The binder covered a mixed surface on a YokU family protein from Bacillaceae, taking in exposed strands, the loops around them and a helical face with both acidic and nonpolar side chains.

Target sequence: MQCKWCNSVNAFDSLEPAYWELPDGTRAVEMKDVPSIKCPDCDMVYIEEDMIEKIETHLMLINTKNLGATFTFKEFMDQPTLLKKNYFALNENS

Starting design, a minibinder of 91 residues: NRELRELLEAFLEWRRARLRRAEEAADNDEALLGLLLSGRTENEAKRYLRLIERQPSTESRKEAVRRILQERDDARESRMRSVIAAAEAEQ

Predicted complex (target, then binder):
């Protein structure tokens, strides 16, 4: 696939740690195994924008009290949302 | 929807705190890296820090930091407002 930084066609899917502050600003968390793009030609590792938006929206909609300082993308996305109707998923699929 | 509006209010307070911290951190690379980490791998956050360090003046650096943070936060706010509007239109 194409790297957004150097335009190499050799970029590939990887699972990588990434970091967020909780929306209230009280602490940062590390999320493991985030679906990411790794480019072997420029050594960049980045998360696609639609994935960032999905993660940041979900972070706002879940109860984070039961999550520790470190958790996986799967554990994170498996948390139920506080909304009964899945409005954010409709917008994020675009 | 009350829950969605509470989330937006929390996000707006969080945005204001980030901008304040960016203003305080303009000449501190370690603090800037901490702000740039949000929503990124460490590898990509360091790339943005290098772009900021290449700015020719302190004023350029402050503007670059502000732009990088605001672009991400504007997109997130716009999406939240769109979802709130859609939810309210169905009620």
């Amino acid at each position: 696939m194409q790297c957004k930084w150097c335009n190499s066609v050799n970029a590939f899917d990887s699972l990588e740690p990434a970091y967020w502050e909780l929306p209230d600003g009280t602490r940062a968390v590390e999320m493991k195994d985030v679906p990411s793009i790794k480019c072997p030609d420029c050594d960049m590792v980045y998360i696609e924008e639609d994935m960032i938006e999905k993660i940041e929206t979900h972070l706002m909609l879940i109860n984070t009290k039961n999550l520790g300082a470190t958790f996986t993308f799967k554990e994170f996305m498996d948390q139920p949302t506080l909304l009964k109707k899945n409005y954010f998923a409709l917008n994020e699929n675009s | 929807n009350r829950e969605l509006r509470e989330l937006l209010e929390a996000f707006l307070e969080w945005r204001r705190a980030r901008l304040r911290r960016a203003e305080e951190a303009a000449d501190n690379d370690e603090a800037l890296l901490g702000l740039l980490l949000s929503g990124r791998t460490e590898n990509e956050a360091k790339r943005y820090l290098r772009l900021i360090e290449r700015q020719p003046s302190t004023e350029s650096r402050k503007e670059a930091v502000r732009r990088i943070l605001q672009e991400r936060d504007d997109a997130r706010e716009s999406r939240m407002r769109s979802v709130i509007a859609a939810a309210e239109a169905e009620q």

The binder's central loop lay along target Tyr19 and Val45, and its third helix met target Trp5 and Met44. Its fourth helix crossed target Glu53, Glu56 and Met60, while its first reached target Gly25 and Met60. All structures and binding outcomes described here were computed, and none was measured. Each candidate carried substitutions in the binder and was compared with the reference, the best design up to that point.

## Candidate 1

R18Q+R72H gave a weaker predicted binder than the starting design. Binder position 18 had no lasting contact in either form. Arg72 had grazed target Glu49 and Ile52, whereas His72 grazed target Glu56. Such marginal contacts explained little, although removing positive charge opposite an acidic surface may have mattered.

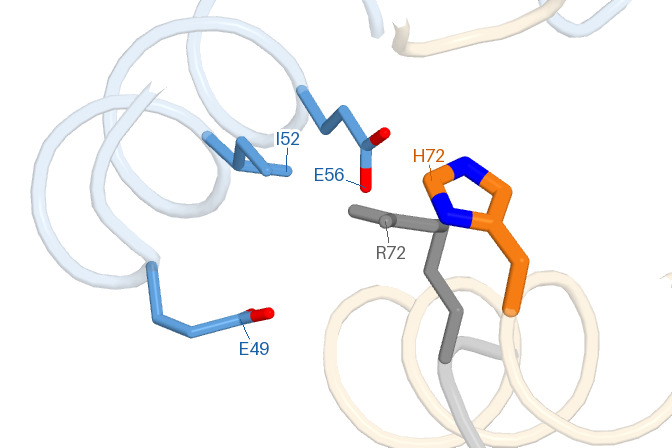
R72H is shown near target Glu49, Ile52 and Glu56, with the old side chain gray, the new one orange and target residues blue. Here and below, any dashes link polar atoms that lie close in one sampled model; some don't hold up in repeat predictions, and the text doesn't count them.

## Candidate 2

When F11E+E42K was modeled, binding appeared unaffected. Binder Phe11 had made no lasting contact, and Glu11 brought a like charge near target Glu56. Lys42 rested against target Tyr19, which Glu42 had only brushed, and binder Arg15 and Arg76 gained salt bridges to target Glu56 and Glu53, respectively. Gains and repulsion may have canceled, and the reference stood.

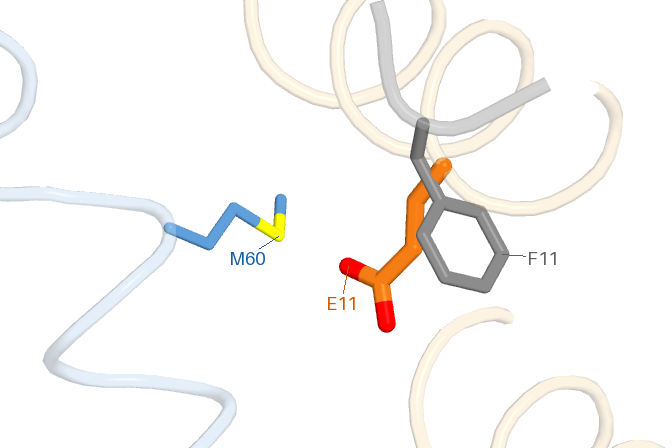
F11E is shown with target Met60.

## Candidate 3

According to the structural model, E3K+E42F decreased binding. Lys3, in the binder's first helix, lost the faint contact of Glu3 with target Leu82. Phe42 only skimmed target Tyr19, as the glutamate had, so the ring found no substantial packing. The contacts offered no clear cause for the decline.

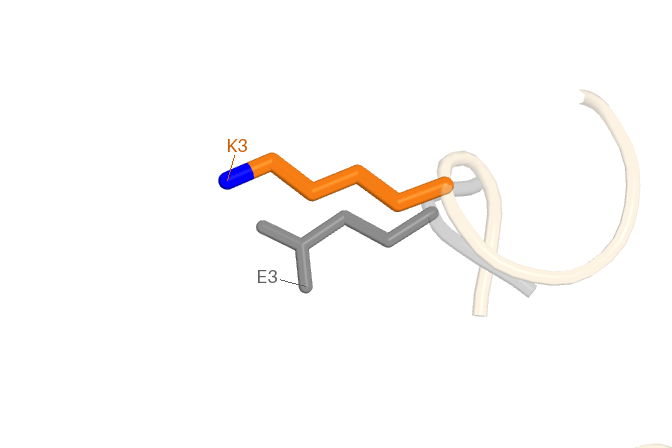
E3K is shown with the old binder laid onto the new pose and no target residue close enough to draw.

## Candidate 4

With S38D+N43Q+S82R, the modeled complex appeared more stable than the reference. In the binder's loop, Ser38 had only brushed the target, but Asp38 lay against target Glu21 and hydrogen-bonded to its backbone, despite their like charges. Arg82 came just within reach of target Glu53.

Gln43 kept the packing against target Met44 and Val45 but gave up the backbone hydrogen bonds of Asn43, and binder Glu44 lost hold of target Trp5. The new loop anchor may have outweighed these losses, though its effect was not isolated. All three substitutions were carried forward.

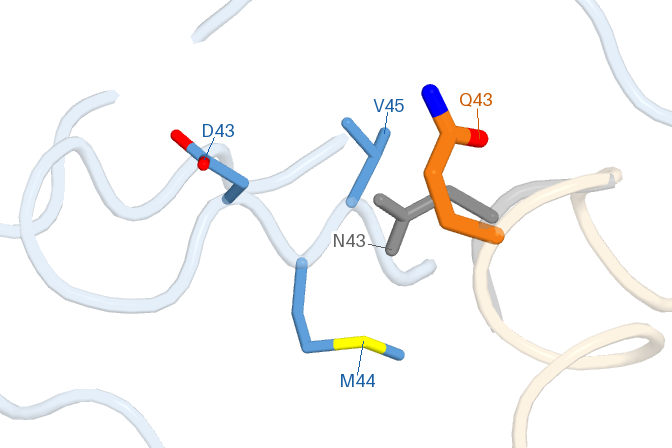
N43Q is shown with target Asp43, Met44 and Val45.

## Candidate 5

For D38S+A45G, the prediction was a large loss of affinity. Ser38 kept the hydrogen bond to the backbone of target Glu21 but no longer nestled against that residue. Binder Gln43 also left target Met44, and binder Arg72 lost a salt bridge to target Glu56. Binder position 45 made no lasting contact, but glycine favors helices much less than alanine does and may have loosened the third helix.

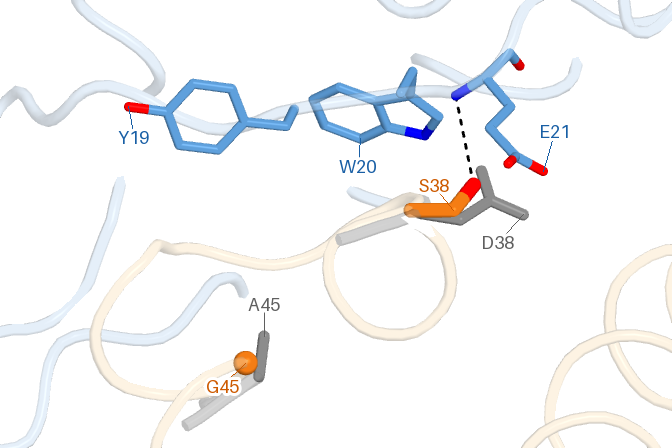
D38S+A45G is shown with target Tyr19, Trp20 and Glu21.

## Candidate 6

Against the reference, E9L+R47H was computed to bind more strongly. Binder position 9 stayed clear of the target, and His47 lay against target Trp5 and Met44, as Arg47 had. Elsewhere, binder Trp14 gained a hydrogen bond to target Glu21, while binder Glu44 left target Met44. A compact ring might suit the tryptophan and methionine, but the contacts did not establish the cause. This candidate became the reference.

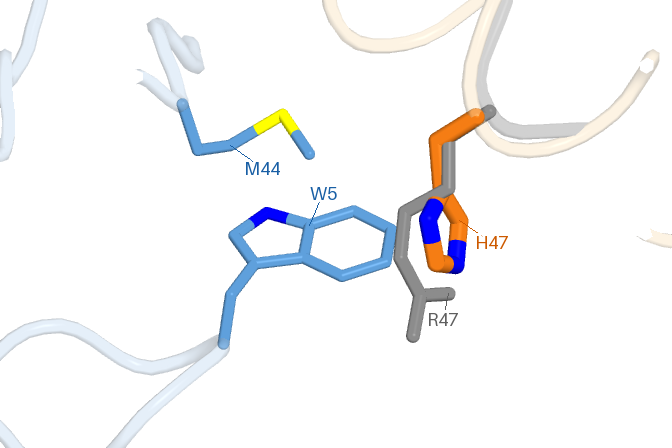
R47H is shown with target Trp5 and Met44.

## Candidate 7

D38S+Q43N+H47F made a poorer binder in the prediction. Asn43 recovered its hydrogen bonds to the backbone of target Asp43 and Val45, and Phe47 kept the partners of His47. Ser38, however, lost the anchor at target Glu21, as did binder Trp14 and Arg21, and binder Arg76 lost its salt bridge to target Glu56. The restored hydrogen bonds apparently did not compensate.

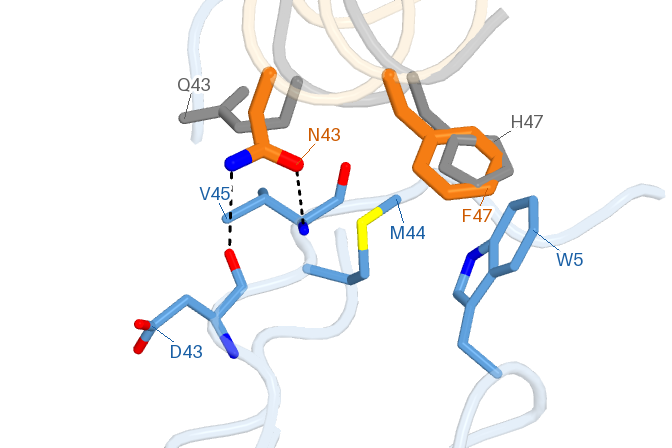
Q43N+H47F is shown with target Trp5, Asp43, Met44 and Val45.

## Candidate 8

Modeling of L35V+D38Y suggested impaired binding. Val35, in the binder's second helix, lost the light contact of Leu35 with target Glu21. Tyr38 spread across target Trp20, Glu21 and Ala28 but lacked the backbone hydrogen bond of Asp38, and binder Arg21 and Arg76 lost salt bridges. Bulk seemed a poor replacement for aspartate's combination of close fit and hydrogen bonding.

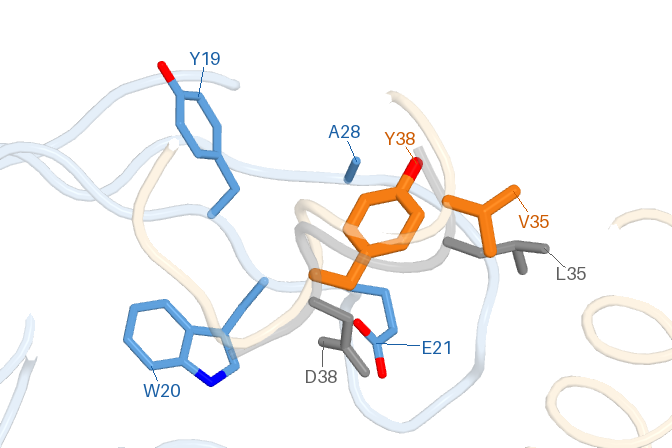
D38Y+L35V is shown with target Tyr19, Trp20, Glu21 and Ala28.

## Candidate 9

The model indicated that G39A+E44L reduced binding. Ala39 preserved the loop's backbone hydrogen bond to target Tyr19 and added contact with target Trp20. Leu44 exchanged the glutamate's partner, target Tyr46, for target Trp5 and Met44, while binder Tyr48 lost its contact with that tryptophan. The leucine may have displaced a useful neighbor.

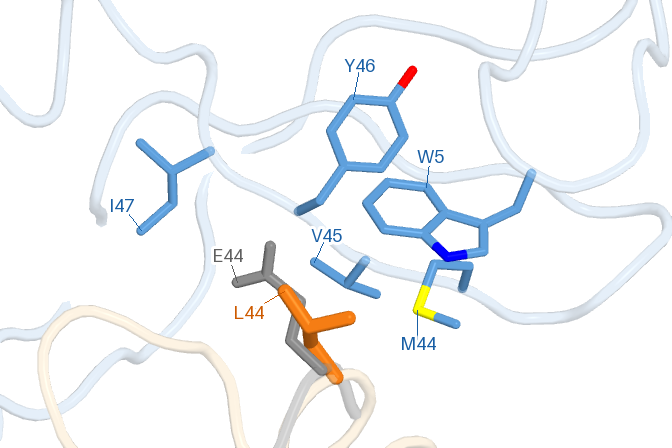
E44L is shown with target Trp5, Met44 and Tyr46.

## Candidate 10

Carrying L4I+E44D+R76K, the predicted complex looked less stable than the reference. Ile4 lost the faint contacts of Leu4 with target Met60, Leu61 and Leu83. Asp44 stayed against target Tyr46 and added a hydrogen bond to target Trp5. Lys76 kept the salt bridge to target Glu56 without the arginine's packing. Although each exchange was conservative, small losses of fit may have accumulated.

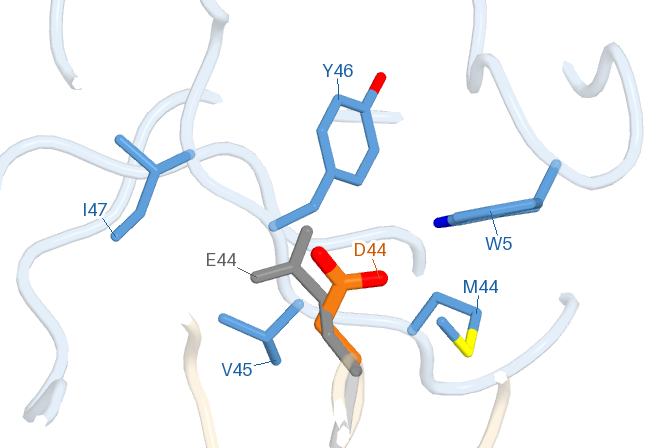
E44D is shown with target Trp5, Met44 and Tyr46.

## Candidate 11

The likely result of E44M+R76Y+A86Y, as computed, was a steep fall in affinity. Met44 reached target Trp5 and Met44 while keeping target Tyr46, and binder Tyr48 again left the tryptophan. Tyr76 traded the salt bridge to target Glu56 for contact with target Pro23 and Met60, and binder Val83 left that methionine. Tyr86 met target Tyr87, which Ala86 had only grazed. The added nonpolar contacts seemed to come at the expense of existing ones.

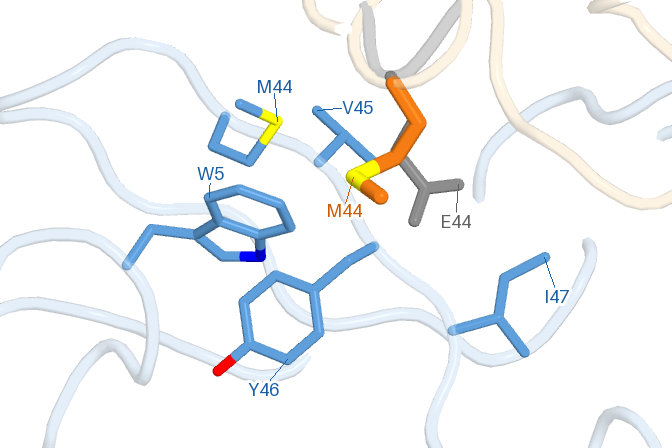
E44M is shown with target Trp5, Met44 and Tyr46.

## Candidate 12

Relative to the reference, L37F+R40N was predicted to be weaker. In the binder's loop, Phe37 rested on target Tyr19 as Leu37 had, and Asn40 kept the backbone hydrogen bond to the same residue. With these contacts intact, the decline had no evident explanation, though the loss of positive charge was a possibility.

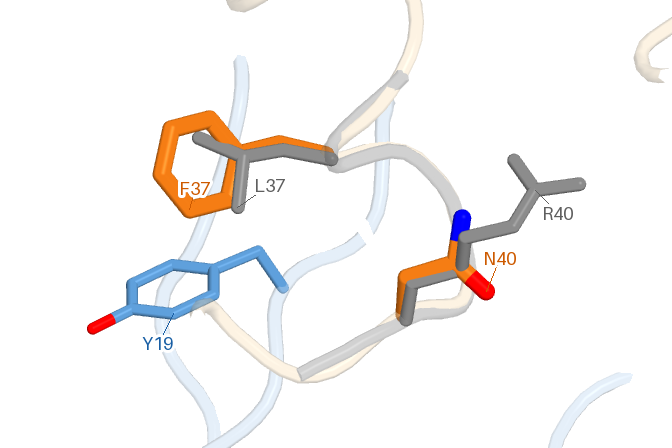
R40N+L37F is shown with target Tyr19.

## Candidate 13

R18L+E44F yielded a much worse predicted binder. Leu18 lost the arginine's slight contact with target Glu21, and binder Trp14 lost its hydrogen bond there. Phe44 left target Tyr46 for target Trp5 and Met44. As with leucine and methionine, a nonpolar residue at binder position 44 found new partners without any predicted benefit to the candidate.

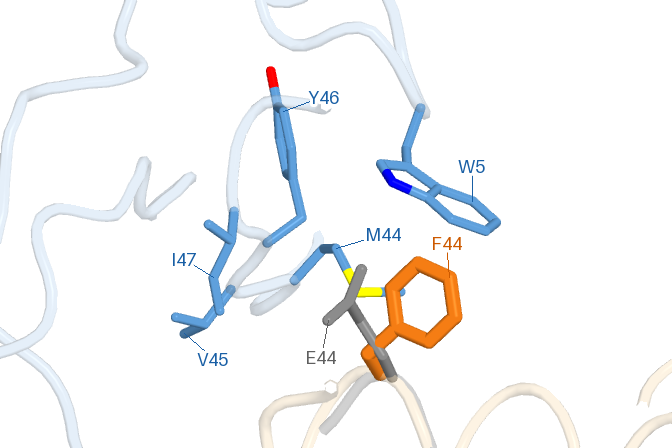
E44F is shown with target Trp5, Met44 and Tyr46.

## Candidate 14

Once modeled, N1R+L7Q+R40M appeared to impair binding severely. The binder's first residue remained out of contact, and Met40 kept the backbone hydrogen bond to target Tyr19. Gln7 replaced the leucine's nonpolar packing against target Met60 with a hydrogen bond to its backbone, and binder Arg76 lost its salt bridge to target Glu56. Burying a polar amide beside methionine may have been costly.

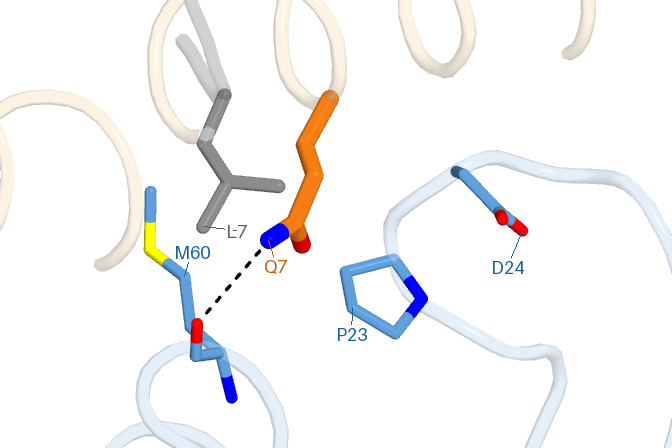
L7Q is shown with target Pro23, Asp24 and Met60.

## Candidate 15

In the structural model, R40Y+R76H decreased binding sharply. Tyr40 preserved the backbone bond to target Tyr19, but its neighbor Thr41 lost contact with target Ile47. His76, shorter than arginine and mostly neutral, lost the salt bridge and only skimmed target Glu56 and Met60. Binder Phe11 gained contact with target Met60 as binder Val83 lost it, suggesting a wider shift in fit.

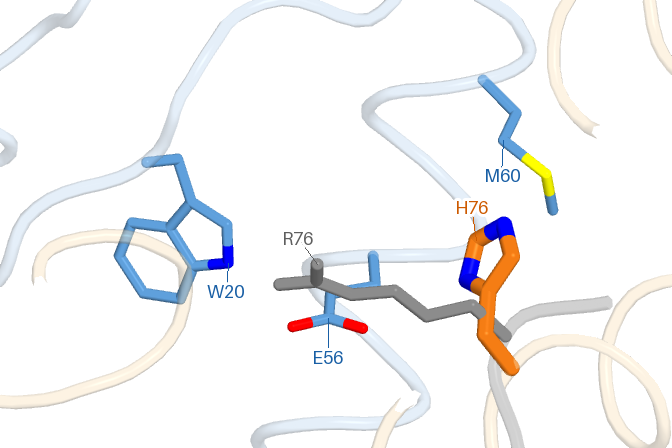
R76H is shown with target Trp20, Glu56 and Met60.

## Candidate 16

The complex modeled with L4N+R40W seemed less stable than the reference. Asn4 lost the leucine's light contacts with the nonpolar patch around target Leu61, and binder Trp14 lost its hydrogen bond to target Glu21. Trp40 kept the backbone bond to target Tyr19. Every replacement of binder Arg40 had preserved that bond yet accompanied a predicted decline, hinting at a role for its charge that the contacts did not reveal.

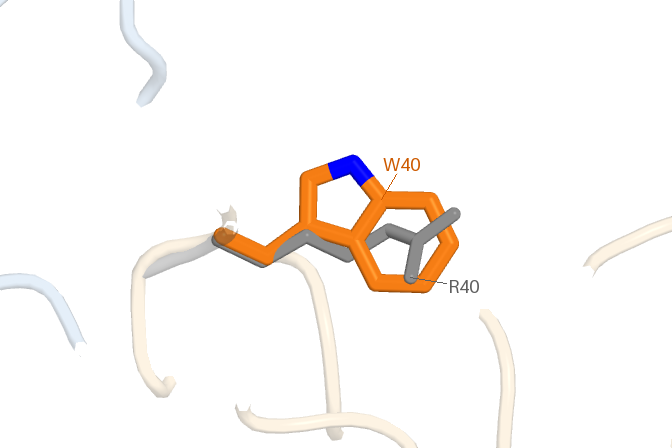
R40W is shown with no target residue close enough to draw.

## Candidate 17

R76I+V83W probably made no real difference to the predicted affinity. Ile76 gave up the salt bridge and only brushed target Glu56. Trp83 kept the valine's contact with target Met60 and exchanged target Phe88 for Thr57, while binder Arg18 gained a salt bridge to target Glu21. The bridge from position 76 therefore seemed dispensable when other contacts compensated. The reference was retained.

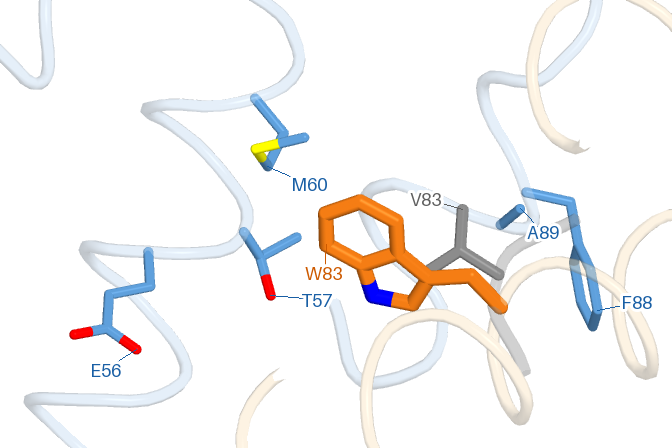
V83W is shown with target Glu56, Thr57, Met60 and Phe88.

## Candidate 18

Compared with the reference, F11W+W14I was stronger in the calculation. On the binder's first helix, Trp11 settled against target Pro23, where Phe11 had made no lasting contact. Ile14 gave up the contacts of Trp14 with target Glu21 and Gly25 and lay against target Asp24. Binder Leu4 gained packing with target Leu61, and binder Val83 with target Thr57, although binder Arg21 lost its salt bridge.

Aromatic rings stack well against proline, and moving the bulk by one turn may have seated the helix better. Neither substitution was tested alone, and both were carried forward.

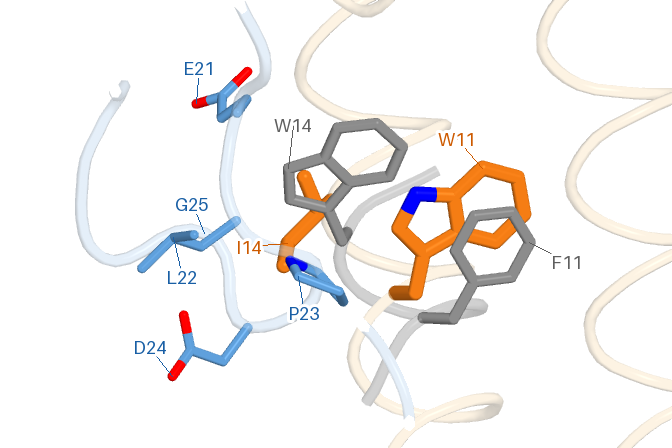
W14I+F11W is shown with target Glu21, Pro23, Asp24 and Gly25.

## Candidate 19

E6A+L8V+A75L produced a weaker binder in the model. None of the original residues had held a lasting contact, and of the new ones only Leu75 grazed the target, at Glu49. Yet binder Leu4, Leu7 and Asp38 lost packing against target Leu61, Pro23 and Glu21, respectively. The effect was presumably indirect, perhaps because valine suits helices less well than leucine.

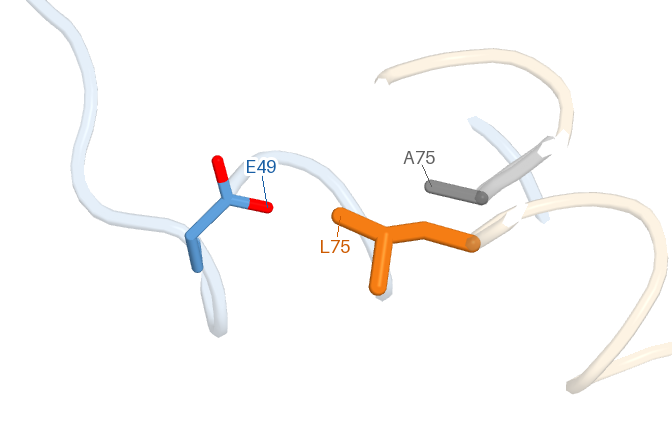
A75L is shown with target Glu49.

## What the predictions favored

The best design was candidate 18, which carried E9L+F11W+W14I+S38D+N43Q+R47H+S82R. It had a confidently modeled interface and was predicted to bind far better than the starting design.

Final sequence: NRELRELLLAWLEIRRARLRRAEEAADNDEALLGLLLDGRTEQEAKHYLRLIERQPSTESRKEAVRRILQERDDARESRMRRVIAAAEAEQ

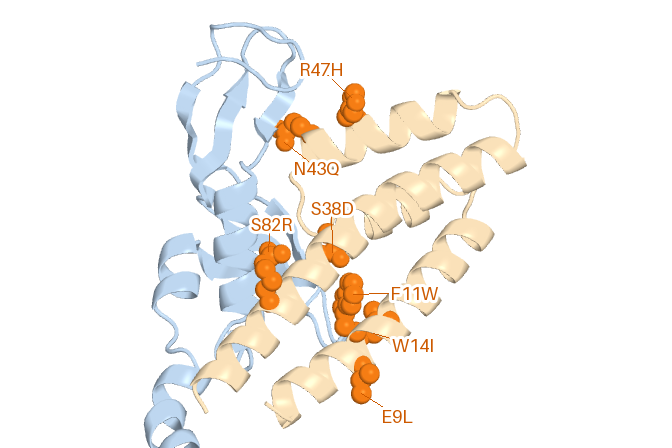
The whole final complex is shown with the target pale blue, the binder pale orange and side chains that differ from the start as orange spheres.

The predictions favored a binder loop fastened to the target's backbone, with Gly39 and Arg40 bonded to target Tyr19, Thr41 to target Val45, and a short, polar Asp38 to target Glu21. On the third helix they favored Gln43 against target Val45, Glu44 against target Tyr46, and the rings of His47 and Tyr48 against target Trp5.

Nonpolar side chains suited the remaining anchors. Binder Leu7, Trp11 and Ile14 covered target Pro23 and Asp24, while binder Leu4, Met80, Val83 and Ile84 gathered around target Met60. Beside them, binder Arg76, Arg79 and Arg82 supplied positive charge to the acidic patch of target Glu49, Glu53 and Glu56.

Because substitutions always came in groups, the cautions were inferences. The predictions disfavored candidates that replaced binder Asp38, Arg40 or Glu44, put polar residues at positions 4 or 7, placed tyrosine or histidine at 76, or introduced glycine at 45. Extra bulk and extra hydrogen bonds were best avoided where they came at the cost of contacts already in place.